# Designing a nanobody against a bacterial cold-shock protein

The target was a bacterial cold-shock protein: MAQGTVKWFKAEKGYGFLAQEDPTAPDVFVHYSAIQTEGYRTLEDGQRVQFDISDGPKGPQAENVVPL

The starting nanobody, numbered sequentially along its chain, was: QLQLVETGGGLVKPGGSLRLSCVVSGFTSGGLFMAWVRQAPGKELEWVSSILLIVGETYYEDSVKGRFTISTDNAKNTLYLQMSSLKPEDTAVYYCARTGRYAPSNIGAFDHWGQGTQVTVSS

Co-folded model of the target and the binder:
Amino acid sequence: MAQGTVKWFKAEKGYGFLAQEDPTAPDVFVHYSAIQTEGYRTLEDGQRVQFDISDGPKGPQAENVVPL
Amino acid sequence: QLQLVETGGGLVKPGGSLRLSCVVSGFTSGGLFMAWVRQAPGKELEWVSSILLIVGETYYEDSVKGRFTISTDNAKNTLYLQMSSLKPEDTAVYYCARTGRYAPSNIGAFDHWGQGTQVTVSS
């Protein structure tokens, strides 16, 4: 489980990237389907979030993304 | 440990084509972009092209758009640069590089580099 901030998220693309709290850690891809909010699944630039990281063949992805 | 090894460089005439390969070994899940960066004799490093691995989105420096194509073969852990319509100003050492940060063209963000492969475009 990790914490960080939304680097950017583009609703028209349906994805964005999270900066982890650890400044040496890589940025993490977030697909809109991983966002765990009531109502519309989107994120705002600079928003603080909590998330899990899963490794995939094309790199790390965020799961269970929750606004803080 | 992560290693990047470039191949495919050589001498080619203006207007010619060449395909560079970069084989990635010891790959980790931290990679977000792979890129080609070149250094011409007596010049600074110049970013050429990047690919955002997870979605396949590609980025090109203006002078190579339409002539170069970046791609990957995930089954072989290989990054490619297909170069066509080569010009003498494309002469350089070409490096393969990787970053875990969202930084399509920022050379300073790249944290792993290959040894480079020489491309010479001369009549």

All structures and binding effects described here were computed, not measured.

## CDR2 and the loops around it

The first step was I54F, in the binder's CDR2, where isoleucine lay against the target's F29, K58 and Q61. The mutation was flagged as a possible affinity gain, and the variant became the working design. Phenylalanine kept those contacts and also reached target G59 and P60, suggesting that a broad ring covered this surface better than a branched chain. Nearby, binder L52 picked up target Y15, and binder L53 met target K58.

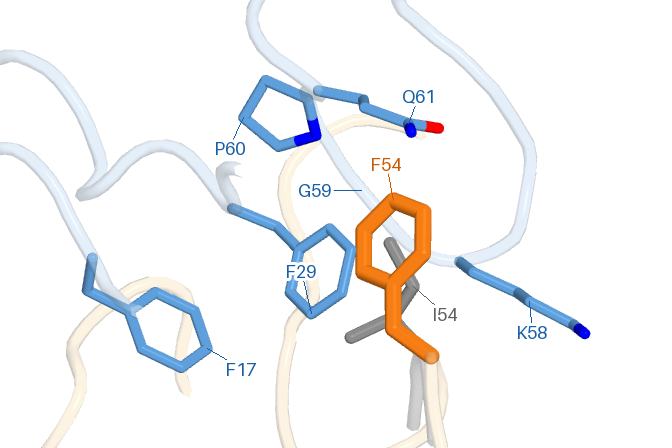
I54F beside target F17, F29 and K58 to Q61, with the old side chain in gray, the new one in orange and target residues in blue. Dashes in these pictures mark polar contacts in a single prediction; the description keeps to bonds found in a majority of the models.

Next came F54I+R101K+F110Y. Binder F54 covered the patch just described, R101 hydrogen-bonded to the target backbone at P23 and A25, and F110 had no lasting contact. Binding was predicted to hold, and the working design stayed as it was. Isoleucine gave up target G59 and P60, while lysine kept the backbone bonds and added a salt bridge to target D27. Y110 remained unengaged. A loss and a gain may have cancelled, though this step could not separate them.

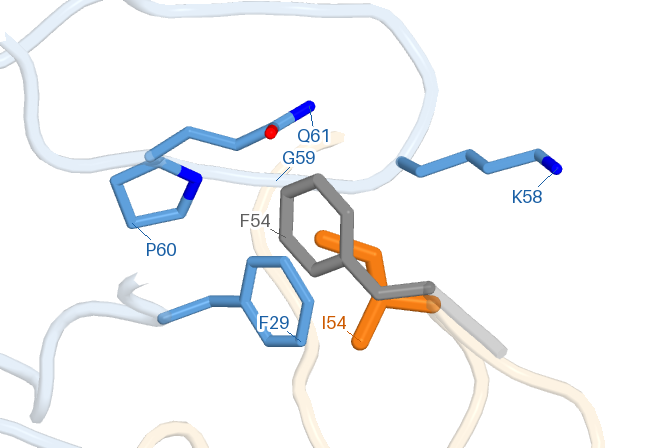
F54I with target F29 and K58 to Q61.

In L52I+E57D+A109L, the binder's old L52 touched target Y15 and F17, E57 formed a salt bridge with target K13 and a hydrogen bond with Y15, and A109 had no stable partner. Bearing these mutations, the binder was predicted to bind more strongly, and all three were carried forward. I52 and D57 preserved the earlier interactions, and the shorter aspartate also settled against target Y15. L109 stayed off the target. A closer fit around Y15 was plausible, but no single mutation could take the credit.

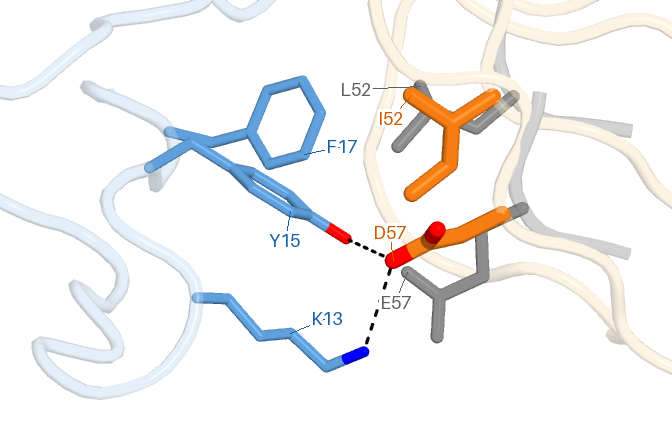
E57D and L52I with target K13, Y15 and F17.

F54I was then tried alone, replacing the ring that spanned target F29 and K58 to Q61. Our calculations indicated that it disfavored complex formation, so F54 stayed. Contact with target G59 and P60 disappeared again, supporting the idea that the ring's extra reach mattered.

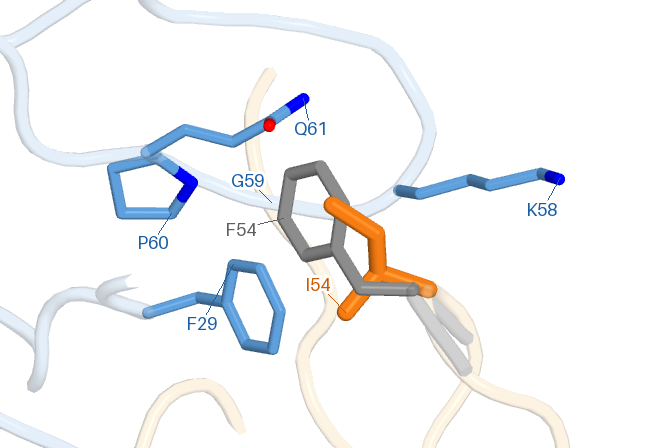
F54I against target F29, K58, G59, P60 and Q61.

L32A+F54L+Y102H involved all three binder loops. L32 touched target F17, D27, G59 and P60, and F54 occupied its usual patch. Y102 rested on target W8 and F17, with its backbone hydrogen-bonded to D27. The combination registered as a possible affinity loss and was dropped. A32 retained only F17, L54 missed G59 and P60, and H102 made no persistent contact. Each smaller side chain probably buried less of the target, although their individual costs were unknown.

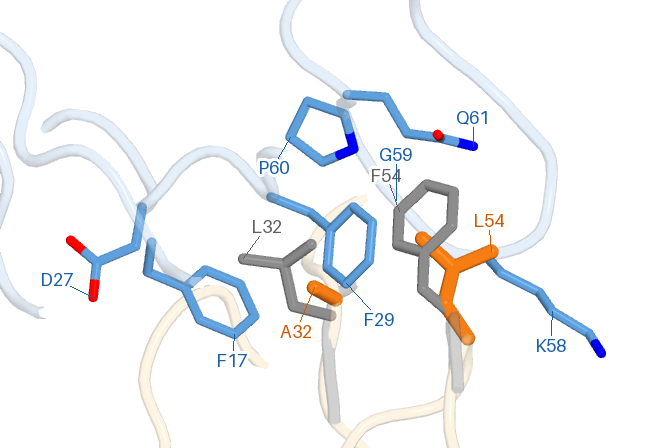
F54L and L32A with target F17, D27, F29 and K58 to Q61.

## Around target P26 and the K58 loop

G100L added a side chain in CDR3, where the binder's glycine shared a backbone-to-backbone hydrogen bond with target D27. Predicted binding stayed about level, and the mutation was not adopted at this step. Leucine kept that bond and touched target P26. Elsewhere, binder G30 gained a backbone bond to target P57, while binder R101 lost its bond to target A25 and leaned on D27. These rearrangements apparently brought little net benefit.

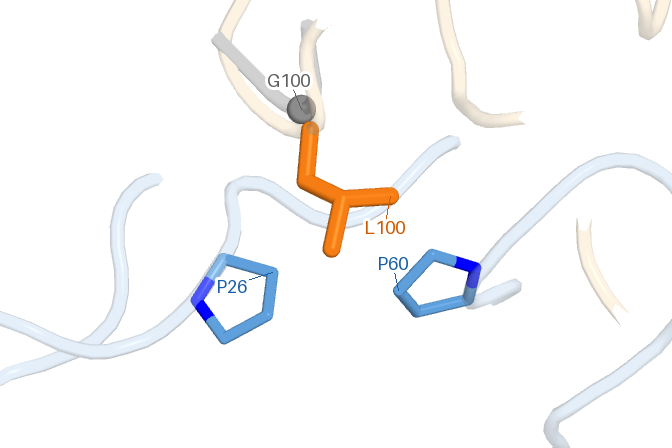
G100L with target P26 and P60.

F54T put a small polar residue where the binder's ring covered target F29 and K58 to Q61. With threonine, the binder was expected to bind far less strongly, and F54 was kept. T54 did not reach target G59 or P60, and binder R101 lost its bond to target A25. Isoleucine had the same partners at a milder cost, so threonine's smaller nonpolar surface may have added to the penalty.

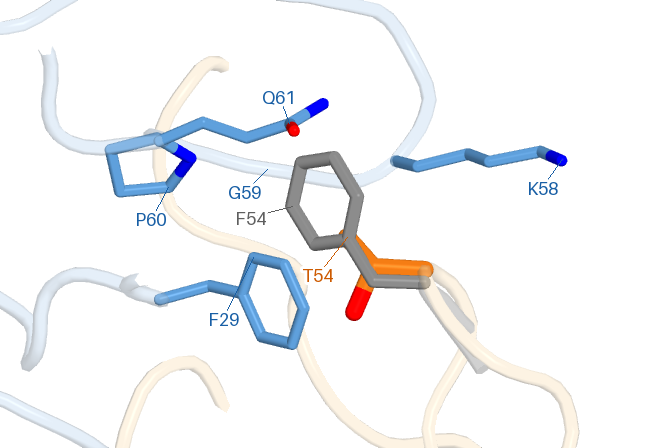
F54T with target F29 and K58 to Q61.

G30F changed a CDR1 glycine that only grazed target P26, G59 and P60. The calculations indicated a less favorable complex, and glycine stayed. Despite its size, phenylalanine found no stable contact. The binder's loop may have needed glycine's flexibility, or its small size, to lie close to the target.

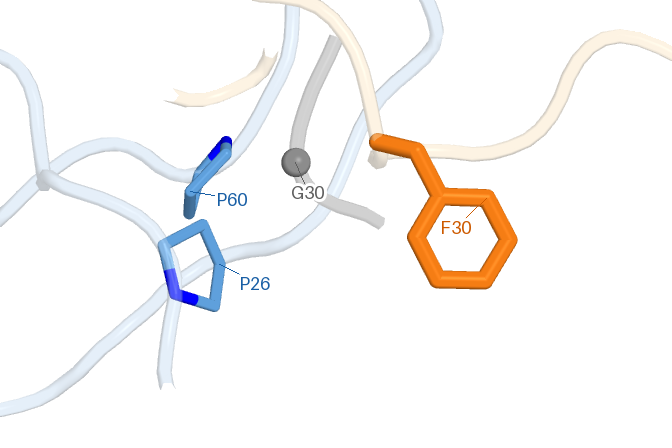
G30F with target P26 and P60.

L53D placed an acid where the binder's leucine lay against target K58. It was flagged for a possible large loss of affinity and discarded. Aspartate still touched K58 but formed no salt bridge, while binder L32 lost target P60 and binder R101 lost its bond to target A25. Much of a lysine side chain is hydrocarbon, so leucine probably suited this spot better than a charge that had to shed water without finding a partner.

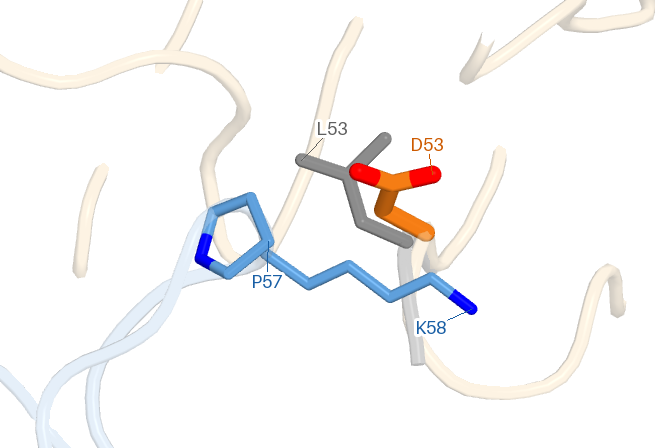
L53D with target P57 and K58.

R101K was tested alone in CDR3, where arginine hydrogen-bonded to the target backbone at P23, T24 and A25. Modelled binding was essentially unchanged, so R101 remained. Lysine kept the bonds to P23 and A25, without the D27 salt bridge seen earlier, and the backbone of binder Y102 gained a bond to target K7. Either long, positively charged donor seemed adequate.

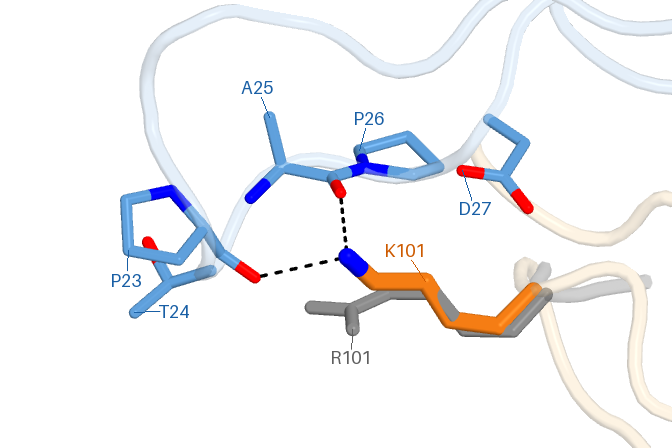
R101K with target P23 to D27.

## CDR2 on the target's aromatic face

F54R exchanged the ring over target F29 and K58 to Q61 for a flexible, charged chain. Carrying arginine, the binder was predicted to bind much more weakly, and the mutation was rejected. R54 hydrogen-bonded to target Q61 and the G59 backbone but no longer packed against G59 or P60. Binder L32 lost those same residues, and binder L53 lost target K58. The new polar bonds apparently could not pay for the disrupted packing.

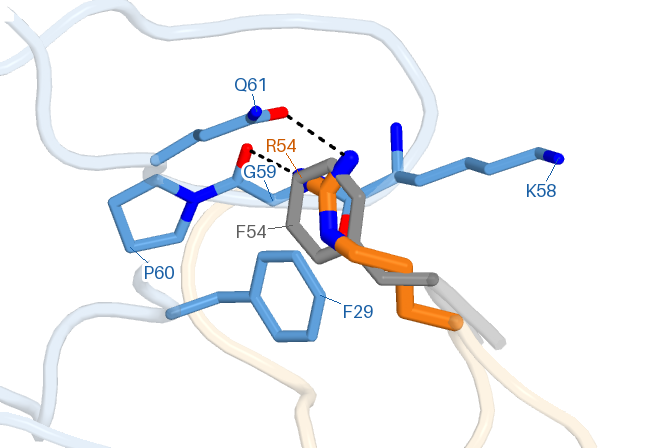
F54R with target F29 and K58 to Q61.

I52L restored the binder's original residue where isoleucine touched target Y15 and F17. Our calculations indicated that this hindered complex formation, so I52 stayed. Leucine reached the same rings, but binder L32 lost target G59 and P60, and binder D57 stopped packing against Y15. This isolated a contribution from I52, whose branch near the backbone may have helped position its neighbors.

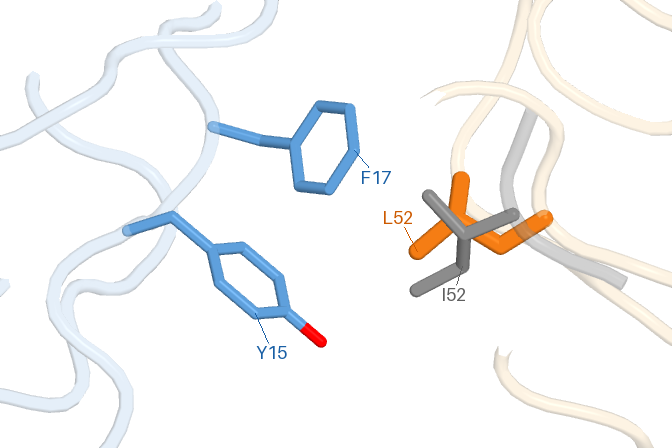
I52L with target Y15 and F17.

## The interface rim and CDR1

F27Y added a hydroxyl to a binder CDR1 residue with no regular target contact. It came up as probably neutral for affinity and was not kept. Tyrosine merely brushed target D55, presumably too lightly to matter.

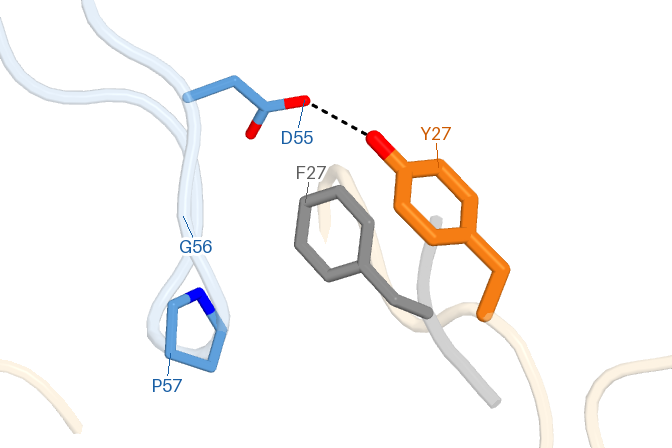
Binder F27Y with target D55, G56 and P57.

Y59L replaced a binder CDR2 tyrosine that skimmed target Y15. Binding was again predicted to hold, and the working design was left alone. Leucine made no lasting contact, suggesting that the original touch had contributed little.

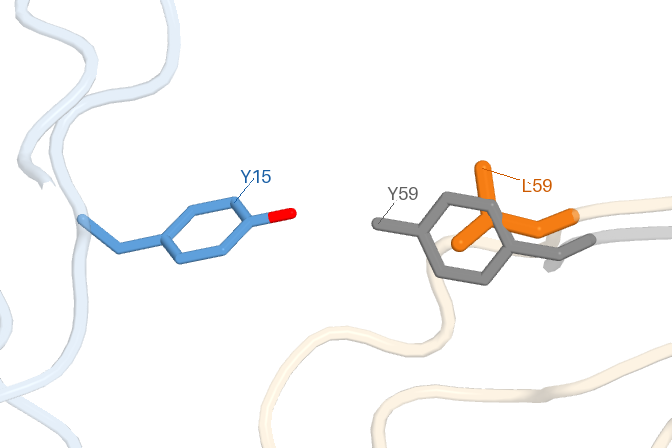
Binder Y59L with target Y15.

F33G removed a CDR1 side chain that rested on target F17. With glycine there, the binder was computed to bind far less strongly, and the mutation was dropped. Position 33 lost its contact, binder L32 let go of target P60, and binder I52 and D57 stopped packing against target Y15. Such widespread effects suggested that the side chain had supported the surrounding loops.

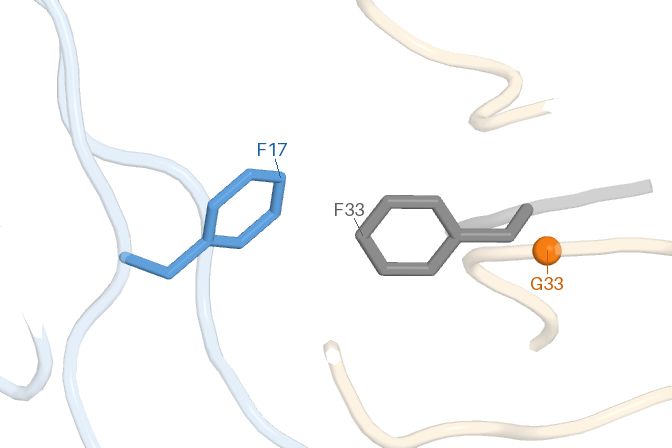
F33G with target F17.

F33M replaced the same ring on target F17 with a flexible, nonpolar chain. The calculations favored this complex, and M33 joined the working design. Methionine itself made no consistent target contact. Binder G30 gained a backbone-to-backbone bond with target G56, while binder R101 lost its bond to target A25. The contacts did not clearly explain the gain, but methionine may have supplied the support that glycine lacked while letting CDR1 settle more comfortably than phenylalanine did.

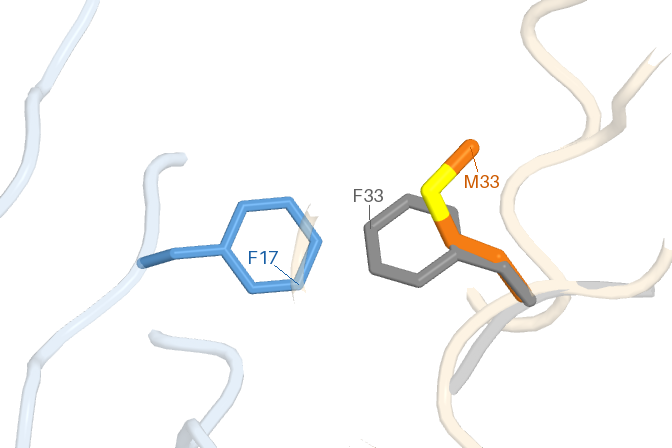
F33M with target F17.

## Across CDR2 and CDR3

In F54I+D57E+N106D, binder F54 had covered target F29 and K58 to Q61, D57 had engaged target K13 and Y15, and N106 had no steady partner. The set was flagged as a possible affinity loss and left behind. I54 missed G59 and P60, E57 kept its polar bonds but no longer packed against Y15, and D106 stayed unengaged. Binder G30 and L32 also lost contacts. The result was consistent with F54I alone, though the other mutations may have contributed.

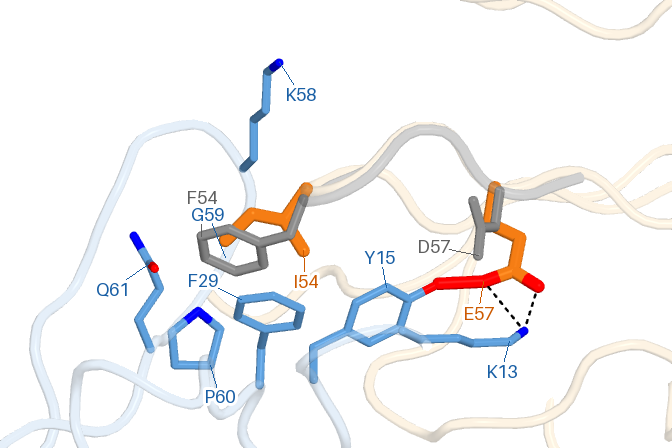
F54I and D57E with target K13, Y15, F29 and K58 to Q61.

G100L was tried again, now alongside M33, with the binder's glycine still bonded to the backbone of target D27. Predicted binding improved, and L100 was carried forward. As before, leucine preserved the bond and lay against target P26, whose ring offers a nonpolar surface. Only F33M distinguished this background from the earlier one, so the benefit may have depended on how CDR1 sat. Leucine's own contacts did not explain the difference.

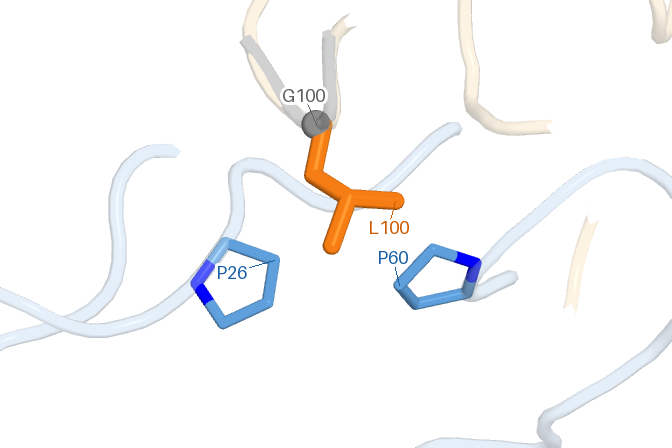
G100L beside target P26 and P60.

V55F enlarged a binder CDR2 residue that touched target Y15 and F29. Bearing phenylalanine, the binder was predicted to bind far less strongly, and valine stayed. The variant could not be placed reliably on the target, so its contacts were unknown. Crowding against the target's rings was one possible cause.

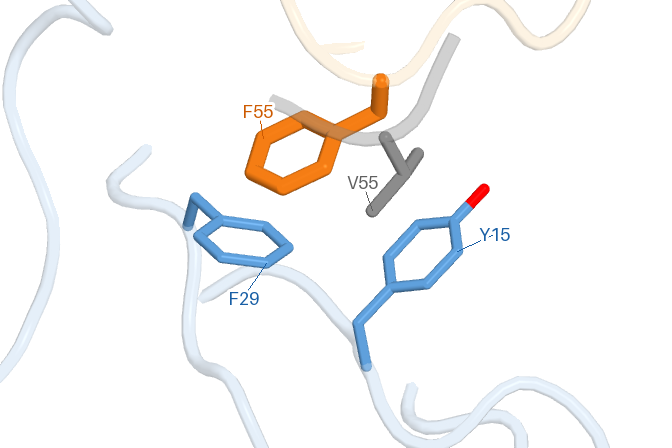
V55F with target Y15 and F29.

## The whole interface

The best design overall carried F33M+L52I+I54F+E57D+G100L+A109L. It was predicted to bind far better than the starting nanobody, and its interface was modelled with confidence.

Its sequence was: QLQLVETGGGLVKPGGSLRLSCVVSGFTSGGLMMAWVRQAPGKELEWVSSIILFVGDTYYEDSVKGRFTISTDNAKNTLYLQMSSLKPEDTAVYYCARTLRYAPSNIGLFDHWGQGTQVTVSS

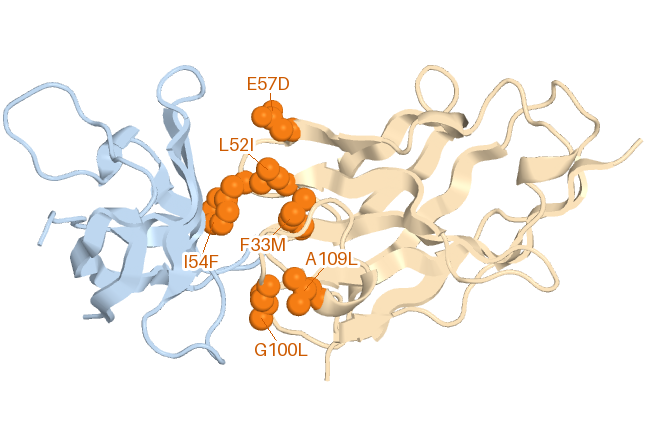
The final complex, with the target in pale blue, the binder in pale orange and side chains that differ from the start as orange spheres.

The predictions favored a binder that covered the target's exposed aromatic rings and neighboring loops with well-fitted nonpolar side chains. The clearest preference was for phenylalanine at binder position 54, spanning target F29 and K58 to Q61. Around it, they favored isoleucine at 52 on target Y15 and F17, leucine at 53 on target K58, and a compact valine at 55. Binder L32 and Y102 extended the cover across target F17 and W8, though neither was tested alone. Methionine was preferred at binder position 33, probably as loop support, and in its presence leucine at 100 helped, resting on target P26.

The favored models also had polar anchors: an acid at binder position 57 for target K13 and Y15, arginine or lysine at 101 for the target backbone around P23 to A25, and backbone bonds from 100 and 102 to target D27. The changes tried at binder positions 27 and 59 mattered little. The predictions argued against smaller or charged residues at 54, an acid at 53, glycine at 33, and bulky rings in place of the binder's G30 or V55.